Student: The target is an FCD domain-containing protein from Rhizobium.

Target sequence: MAEKEASSESFQIGLKSLLDRHPELRPYVPVASRWTELIETYGDALMAKAKWQSDTSDHEMILDHYVAVCDELEATLLANFRAEGW

Starting minibinder: MKMISVLELLKKPKFTEEEIEMLKEQIRILERIIELLENEGDEAIEEVSRLMNFLGIKPSKPVEEEKGKVEQLLDIMRFYLKRHRRKSERQ

Here is the predicted structure of the unmutated complex.
């Protein structure tokens, strides 16, 4: 369980962003733990996107990559919540 | 050695041990390239070129100007290795 402190931050960032973008999901938060790794990966991708967005250098490829990763993870998470009744 | 397609990495549900070791090796080589570019200057250019060729990276500009591209690849490889470690810890 000690390893989860770093994962908790990524999870909180991923979950917060998902709920901010889709507030109708807030009643379904209790089932989010079924996809903890996916939500953590979404949090990591959001942080990576933000890091490279703040860089003014020639980083268009990596930013496009993380934008695509964020979009795909969000779509997958939404599909997972729909399967639970959302 | 050829770089794994990074877009393919998001879609793979599980990496083999060989793929994980290759990912770790690629990360180590990319880190070495950055160290050489930051610390050695002109003397390191031939070694950086050799390492980039080994990874299959074709420079589109002078090798000393490719640090940003190497940093981007390193960031992507580290992202997927971190994801793999999380999945392994839960299985």
């Amino acid at each position: 369980m000690a390893e989860k402190e770093a994962s908790s931050e990524s999870f909180q960032i991923g979950l917060k962003s998902l709920l901010d973008r889709h507030p109708e999901l807030r009643p379904y938060v209790p089932v989010a733990s079924r996809w903890t790794e996916l939500i953590e990966t979404y949090g990591d991708a959001l942080m990576a996107k933000a890091k490279w967005q703040s860089d003014t250098s020639d980083h268009e490829m990596i930013l496009d990559h993380y934008v695509a990763v964020c979009d795909e993870l969000e779509a997958t998470l939404l599909a997972n919540f729909r399967a639970e009744g959302w | 050695m050829k770089m794994i397609s990074v877009l393919e990495l998001l879609k793979k549900p599980k990496f083999t041990e060989e793929e994980i070791e290759m990912l770790k090796e690629q990360i180590r080589i990319l880190e070495r390239i950055i160290e050489l570019l930051e610390n050695e200057g002109d003397e390191a250019i031939e070694e950086v070129s050799r390492l980039m060729n080994f990874l299959g990276i074709k420079p589109s500009k002078p090798v000393e100007e490719e640090k940003g591209k190497v940093e981007q690849l390193l960031d992507i490889m580290r992202f997927y290795l971190k994801r793999h470690r999380r999945k392994s810890e839960r299985q």

All structures and binding effects here are inferred by computation, not observed.

What happens when the binder changes leucine 10 to arginine, glutamine 72 to lysine, isoleucine 76 to tyrosine and arginine 86 to serine?

Tutor: Predicted binding is much weaker, so the starting design remains the current lead. There, Leu10 rests on target Val69 and Glu72, Gln72 and Ile76 meet target Ile62, and Arg86 forms salt bridges with target Glu40 and Asp44. The variant cannot be placed reliably, so its contacts are unknown.

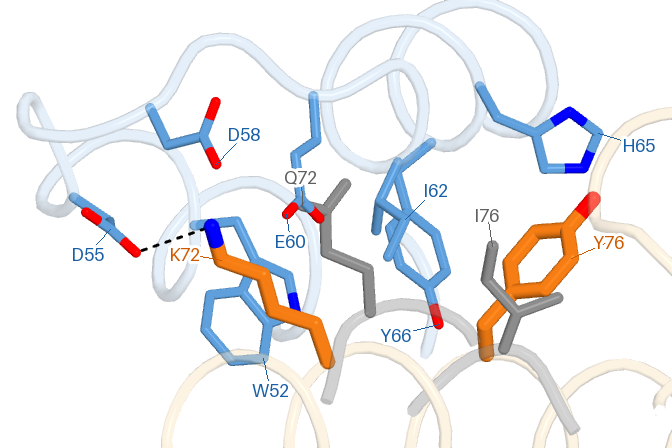
Glutamine 72 to lysine and isoleucine 76 to tyrosine near target Trp52, Ile62 and His65, with old side chains gray, new ones orange and target residues blue. Each close-up shows one of several predicted models, with close polar atoms joined by dashes; some don't hold up in repeat predictions, and the text doesn't count them.

Student: What about valine 6 to leucine with arginine 83 to valine?

Tutor: This is a better predicted binder and becomes the current lead. Leu6 keeps valine's contact with target His65, while Val83 gives up a salt bridge to target Glu37. Binder Leu7 gains packing against target Ala68 and Val69, which may outweigh that loss, though neither edit is isolated.

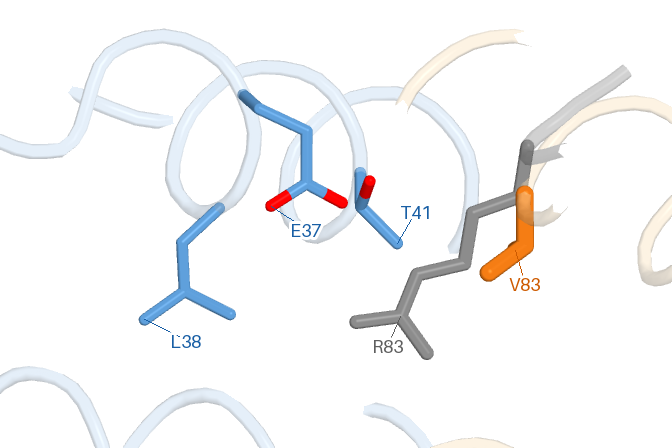
Arginine 83 to valine beside target Glu37, Leu38 and Thr41.

Student: And leucine 6 to serine, isoleucine 76 to phenylalanine, lysine 82 to tyrosine and arginine 86 to lysine?

Tutor: Predicted binding is weaker. Ser6 leaves target His65, and Phe76 trades target Ile62 for Val69. Tyr82 hydrogen-bonds to target Asp44, but binder positions 82 and 86 both lose their salt bridges, a plausible cost on this acidic surface.

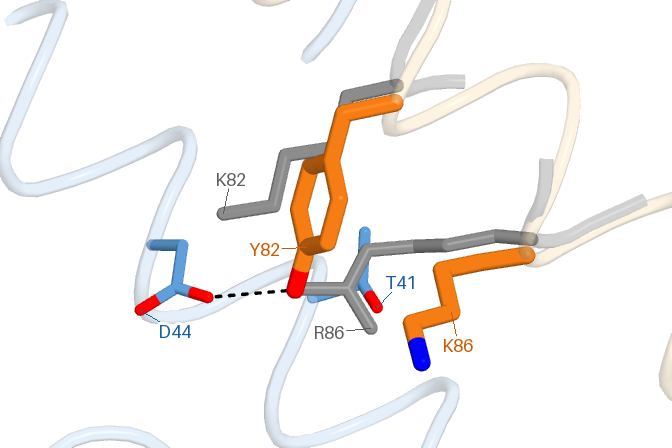
Arginine 86 to lysine and lysine 82 to tyrosine near target Thr41 and Asp44, with the old binder overlaid on the new pose.

Student: What does proline 59 to valine do?

Tutor: It gives stronger predicted binding and is carried forward. Neither residue makes steady contact with the target from this loop. Valine might let the backbone settle differently, but the contacts don't explain the gain.

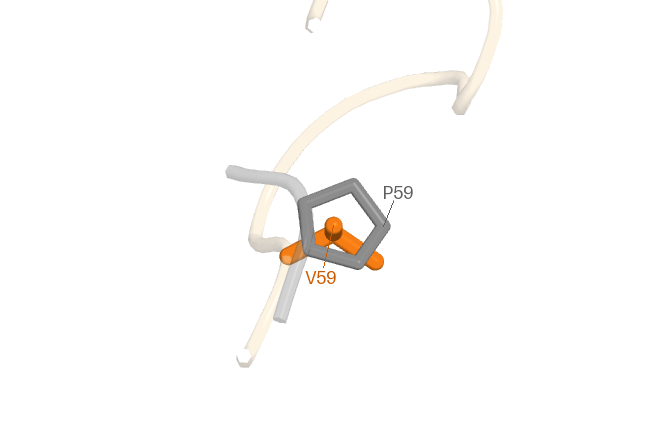
Proline 59 to valine, with no target residue close enough to draw.

Student: How about methionine 3 to serine, leucine 7 to isoleucine, valine 83 to lysine and arginine 86 to lysine?

Tutor: That is a much poorer predicted binder. Ser3 loses methionine's packing against target Met61 and His65, and Ile7 exchanges target His65 for Glu72. Both lysines pair with target Asp44, but Arg86's links to target Ser10 and Glu40 disappear, perhaps because lysine cannot span as many partners.

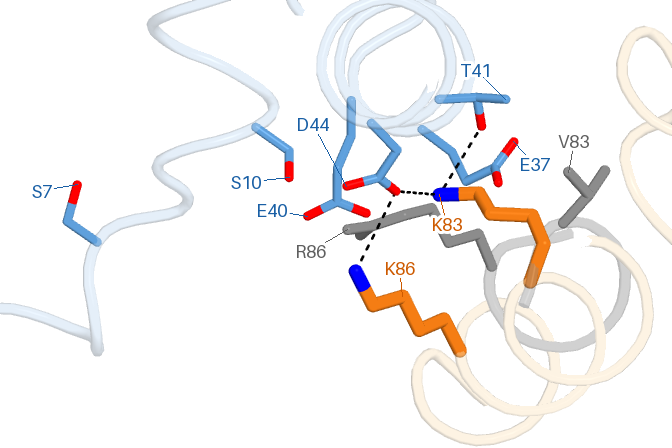
Arginine 86 to lysine and valine 83 to lysine near target Ser10, Glu40, Thr41 and Asp44.

Student: And leucine 6 to phenylalanine, leucine 7 to arginine, arginine 86 to lysine and arginine 90 to leucine?

Tutor: Predicted binding is far weaker, with no dependable placement of the binder. In the current lead, Leu7 covers target His65, Ala68 and Val69, and Arg90 pairs with target Glu40. Adding charge at a largely nonpolar patch while removing it from an acidic one could hurt twice.

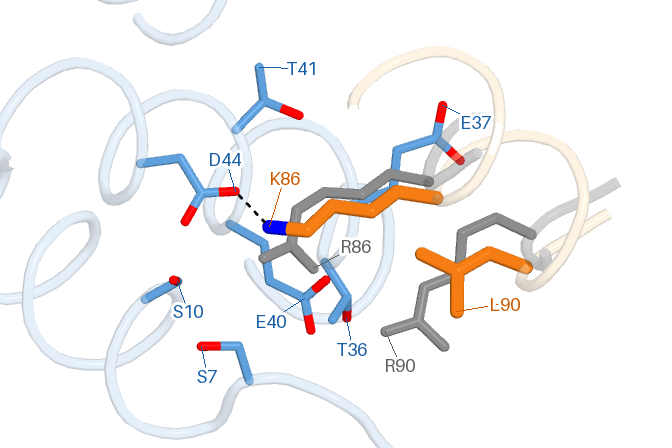
Arginine 86 to lysine and arginine 90 to leucine near target Glu37, Glu40 and Asp44.

Student: What comes of proline 13 to glycine with valine 83 to arginine?

Tutor: A much poorer predicted binder. Arg83 regains its salt bridge to target Glu37, but binder Met3 loses target Met61 and His65, and binder Lys82 stops packing against target Asp44. Position 13 makes no steady contact either way. Glycine may loosen its loop, but the two effects cannot be separated.

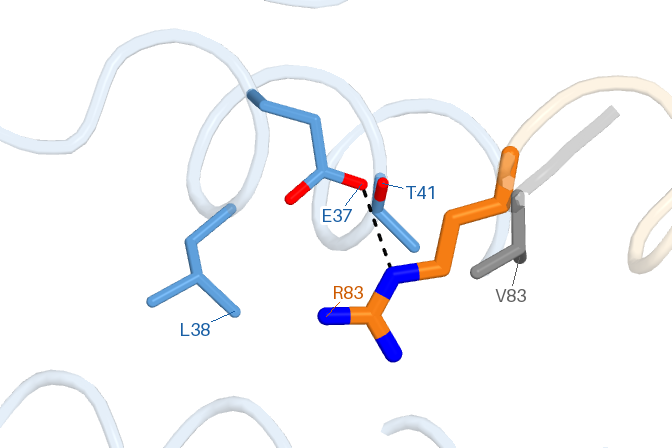
Valine 83 to arginine beside target Glu37, Leu38 and Thr41.

Student: What about leucine 6 to histidine and arginine 86 to leucine?

Tutor: Predicted binding is weaker, and the binder shifts. His6 loses a faint contact with target His65. Leu86 lies against target Glu37, Leu38 and Thr41, but cannot replace arginine's salt bridges to target Glu40 and Asp44, which may matter more.

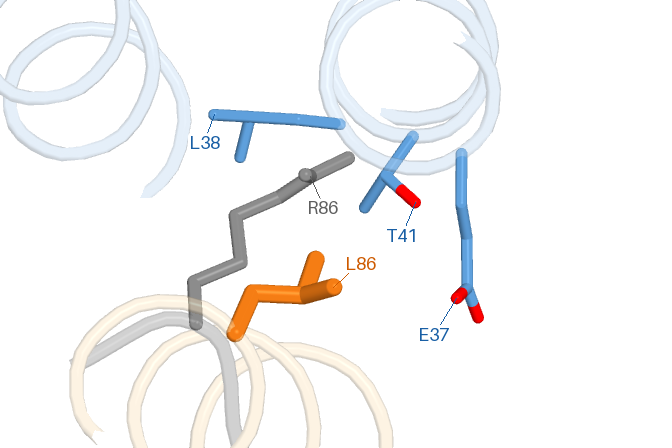
Arginine 86 to leucine near target Glu37, Leu38 and Thr41, with the old binder overlaid on the new pose.

Student: And leucine 7 to glutamate, leucine 10 to glutamate, glutamine 72 to glutamate and lysine 87 to phenylalanine?

Tutor: This trial yields a poorer predicted binder. Glu7 loses its hold on the target, Glu10 swaps leucine's nonpolar packing for a hydrogen bond to target His65, and Phe87 forfeits a salt bridge to target Glu37. Binder Glu72 keeps glutamine's contacts. Extra negative charge probably suits this acidic target badly.

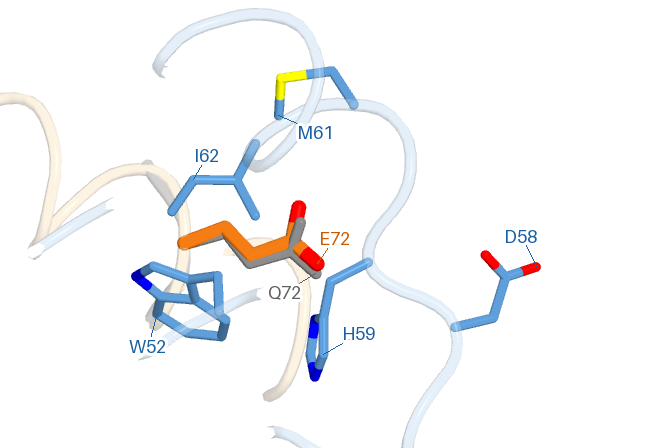
Glutamine 72 to glutamate beside target Trp52, His59 and Ile62.

Student: What about leucine 10 to glutamine alone?

Tutor: Predicted binding is much weaker. Leu10 sits against target Val69, Glu72 and Leu73, whereas Gln10 only grazes the first two, and binder Leu7 loses contacts too. Glutamine is similar in size but polar, suggesting that this position needs a hydrophobic side chain.

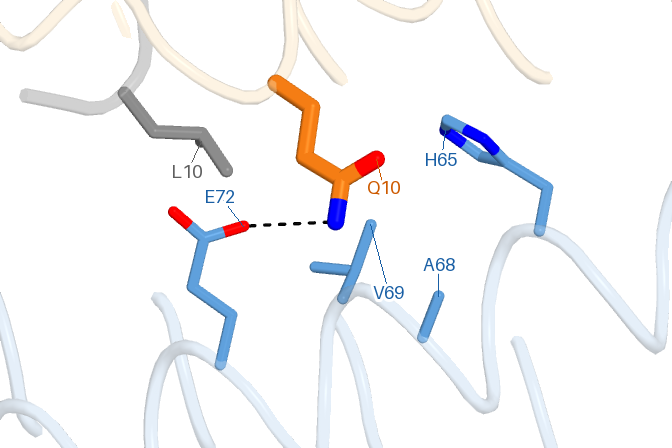
Leucine 10 to glutamine near target Val69 and Glu72, with the old binder overlaid on the new pose.

Student: And glutamate 89 to lysine?

Tutor: Predicted binding is about the same, and the edit is not kept. Glu89 lies near the like-charged target Glu3. Lysine removes that possible repulsion but finds no steady partner.

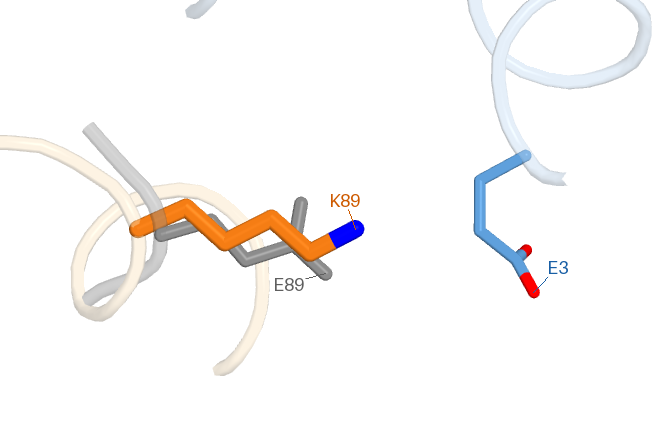
Glutamate 89 to lysine near target Glu3.

Student: What happens with arginine 50 to lysine, glutamine 72 to methionine, valine 83 to arginine and serine 88 to leucine?

Tutor: The result is a better predicted binder, and all four edits enter the current lead. Met72 loses glutamine's hydrogen bond to target His59 but keeps its packing against target Trp52, His59 and Ile62 and adds Met61, a largely hydrophobic setting suited to methionine. Where Val83 only brushes target Thr41, Arg83 hydrogen-bonds to it and pairs with target Glu40 and Asp44. Binder positions 50 and 88 make no steady contact.

The binder also shifts, bringing its Leu6 onto target Thr41 and its Leu7 onto target Glu72 and Thr76. Arg83's new partners might explain why it fares differently here, but no single edit can take the credit.

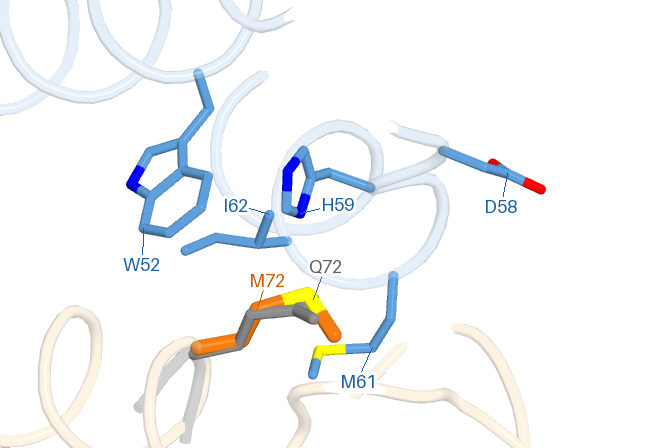
Glutamine 72 to methionine among target Trp52, His59, Met61 and Ile62.

Student: What about the binder's glutamate 40 to serine?

Tutor: Predicted binding is essentially unchanged, so the current lead stays. This position on the binder's second helix has no steady target contact with either side chain.

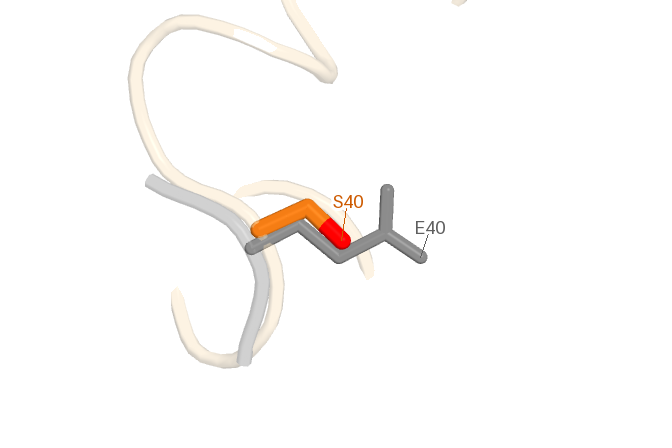
Glutamate 40 to serine, with no target residue close enough to draw.

Student: And isoleucine 20 to lysine with lysine 61 to isoleucine?

Tutor: They make a far poorer predicted binder. Ile61 loses lysine's salt bridge to target Glu60, and a backbone hydrogen bond from binder Lys58 to target His65 also goes. Position 20 stays off the interface, though a charge there might disturb the binder's own fold.

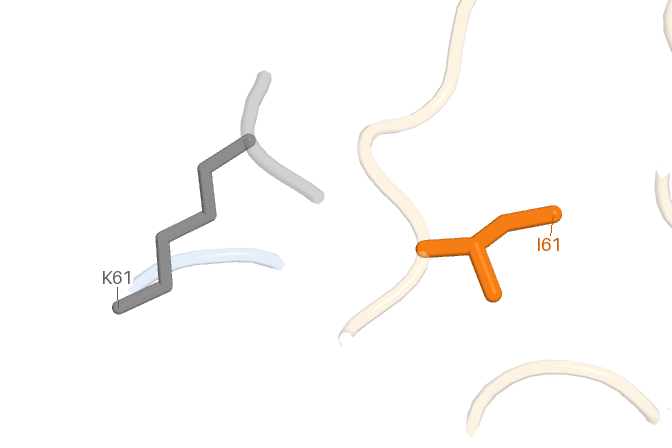
Lysine 61 to isoleucine, with the old binder overlaid on the new pose and no target residue close enough to draw.

Student: How does tyrosine 80 to arginine fare?

Tutor: Predicted binding is weaker. Tyr80 both leans on target His65 and hydrogen-bonds to it, while Arg80 holds no steady contact. Binder Ile76 and Phe79 lose some packing too. Positive charge apparently cannot stand in for that ring and hydroxyl.

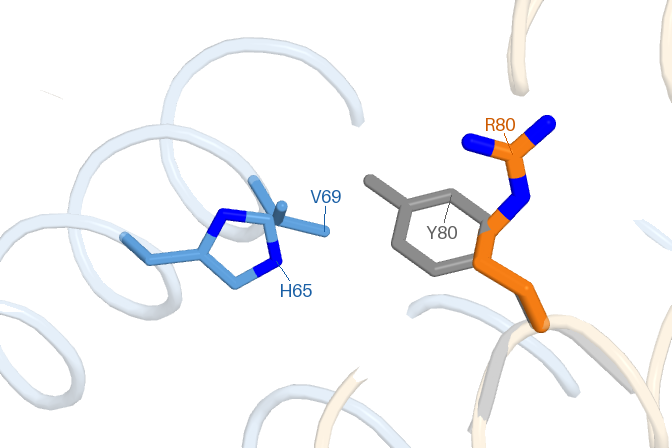
Tyrosine 80 to arginine near target His65 and Val69.

Student: And leucine 7 to alanine?

Tutor: That is a much poorer predicted binder. Leu7 reaches target Glu72 and Thr76, whereas Ala7 just skims the former. A methyl group seems too short to fill the space.

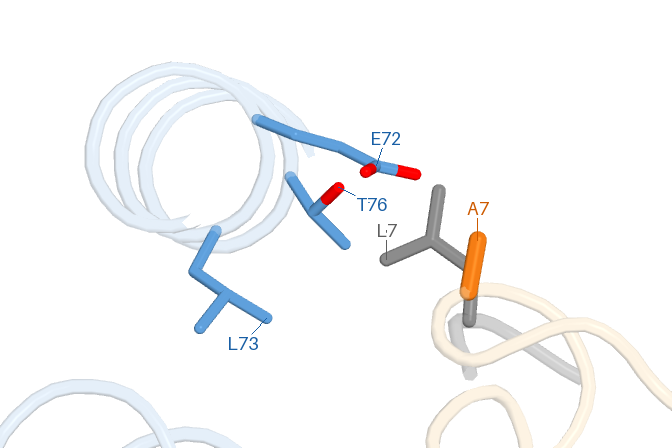
Leucine 7 to alanine beside target Glu72, Leu73 and Thr76.

Student: What about leucine 55 to isoleucine with lysine 61 to isoleucine?

Tutor: Predicted binding is weaker. Position 55 has no steady target contact, and the salt bridge to target Glu60 and backbone bond to target His65 vanish again. The repetition suggests binder Lys61 matters, although it is never changed alone.

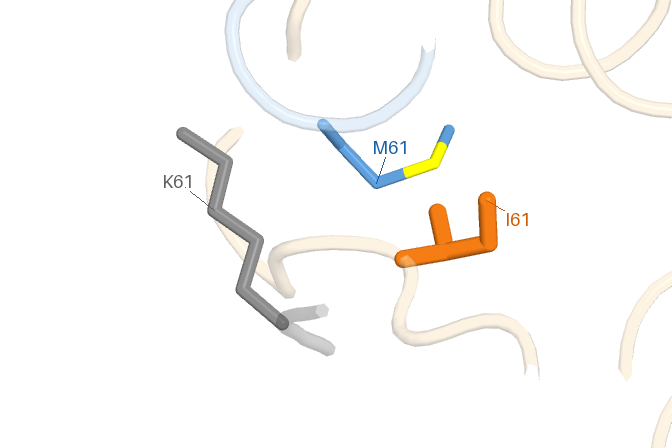
Lysine 61 to isoleucine near target Met61, with the old binder overlaid on the new pose.

Student: What does leucine 10 to glycine do?

Tutor: It makes predicted binding far weaker. In the shifted pose, Leu10 nestles against target Glu37, Leu38 and Thr41, while Gly10 hardly reaches target Leu38. Binder Arg83 loses its salt bridge to target Glu40 as binder Arg86 gains one. Glycine removes packing and may also destabilize the helix.

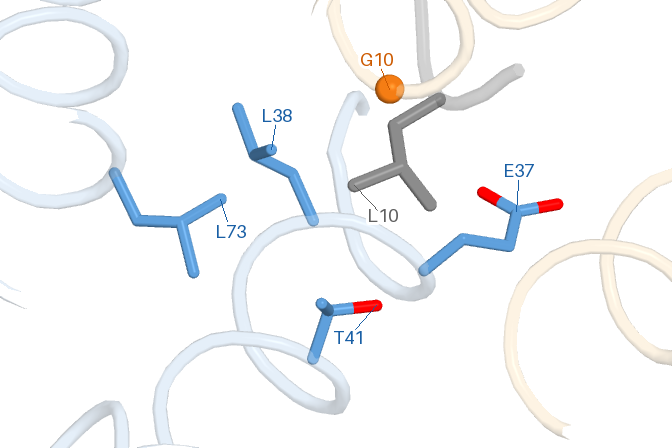
Leucine 10 to glycine near target Glu37, Leu38 and Thr41.

Student: And glutamate 66 to valine, isoleucine 76 to threonine, arginine 83 to lysine and lysine 87 to glutamate?

Tutor: This is a much poorer predicted binder, and its placement is too uncertain to read contacts. In the current lead, Glu66 hydrogen-bonds to the backbone of target Met61, Ile76 fits against target Ile62, His65 and Tyr66, and Arg83 and Lys87 form salt bridges. Glu87 might repel target Glu37, but any of the four edits could contribute.

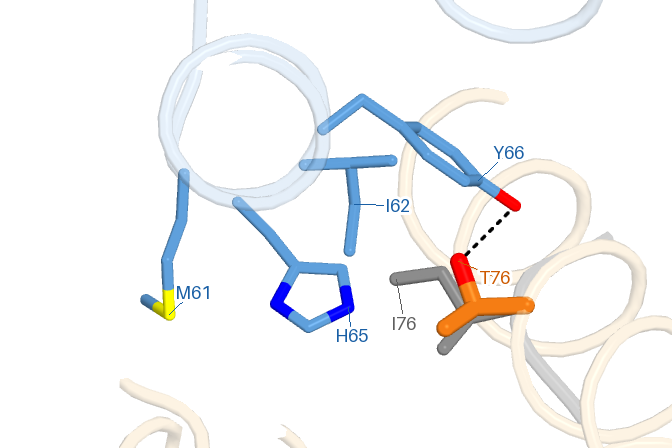
Isoleucine 76 to threonine near target Ile62, His65 and Tyr66.

Student: Which design comes out best overall?

Tutor: The one from trial 12, a far better predicted binder than the start. It carries valine 6 to leucine, arginine 50 to lysine, proline 59 to valine, glutamine 72 to methionine and serine 88 to leucine, with Arg83 restored.

Final sequence: MKMISLLELLKKPKFTEEEIEMLKEQIRILERIIELLENEGDEAIEEVSKLMNFLGIKVSKPVEEEKGKVEMLLDIMRFYLKRHRRKLERQ

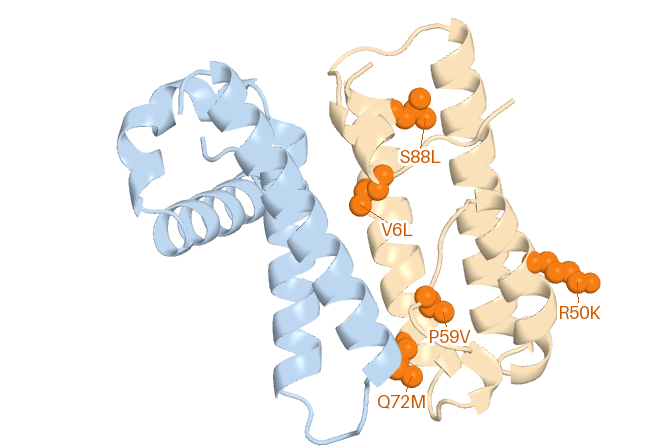
The whole final complex, with the target pale blue, the binder pale orange and side chains that differ from the start as orange spheres.

Student: What does this target want from a binder?

Tutor: The predictions favor substantial hydrophobic side chains on the binder's first helix. Leu7 and Leu10 have the clearest support from single edits, along with Tyr80 on the fourth helix, whose ring and hydroxyl engage target His65.

That fourth helix carries most of the interface. Its nonpolar Met72 and Ile76 cover the area around target Ile62. Its Phe79 lies against target Ala45, Tyr66 and Val69, and its Asp75 bonds to target Lys51, Trp52 and Tyr66, though no trial tests those two positions.

The predictions also favor positive charge where it meets an acidic partner: binder Lys82, Arg83, Lys87 and Arg90 along target Glu37, Glu40 and Asp44, and binder Lys61 opposite target Glu60. That evidence comes from combined edits, as does the case for keeping binder Arg86. Valine is preferred to proline at binder position 59. The things to avoid are small or polar replacements for the two leucines, arginine in place of Tyr80 and, probably, negative charge facing the target's acidic stretch.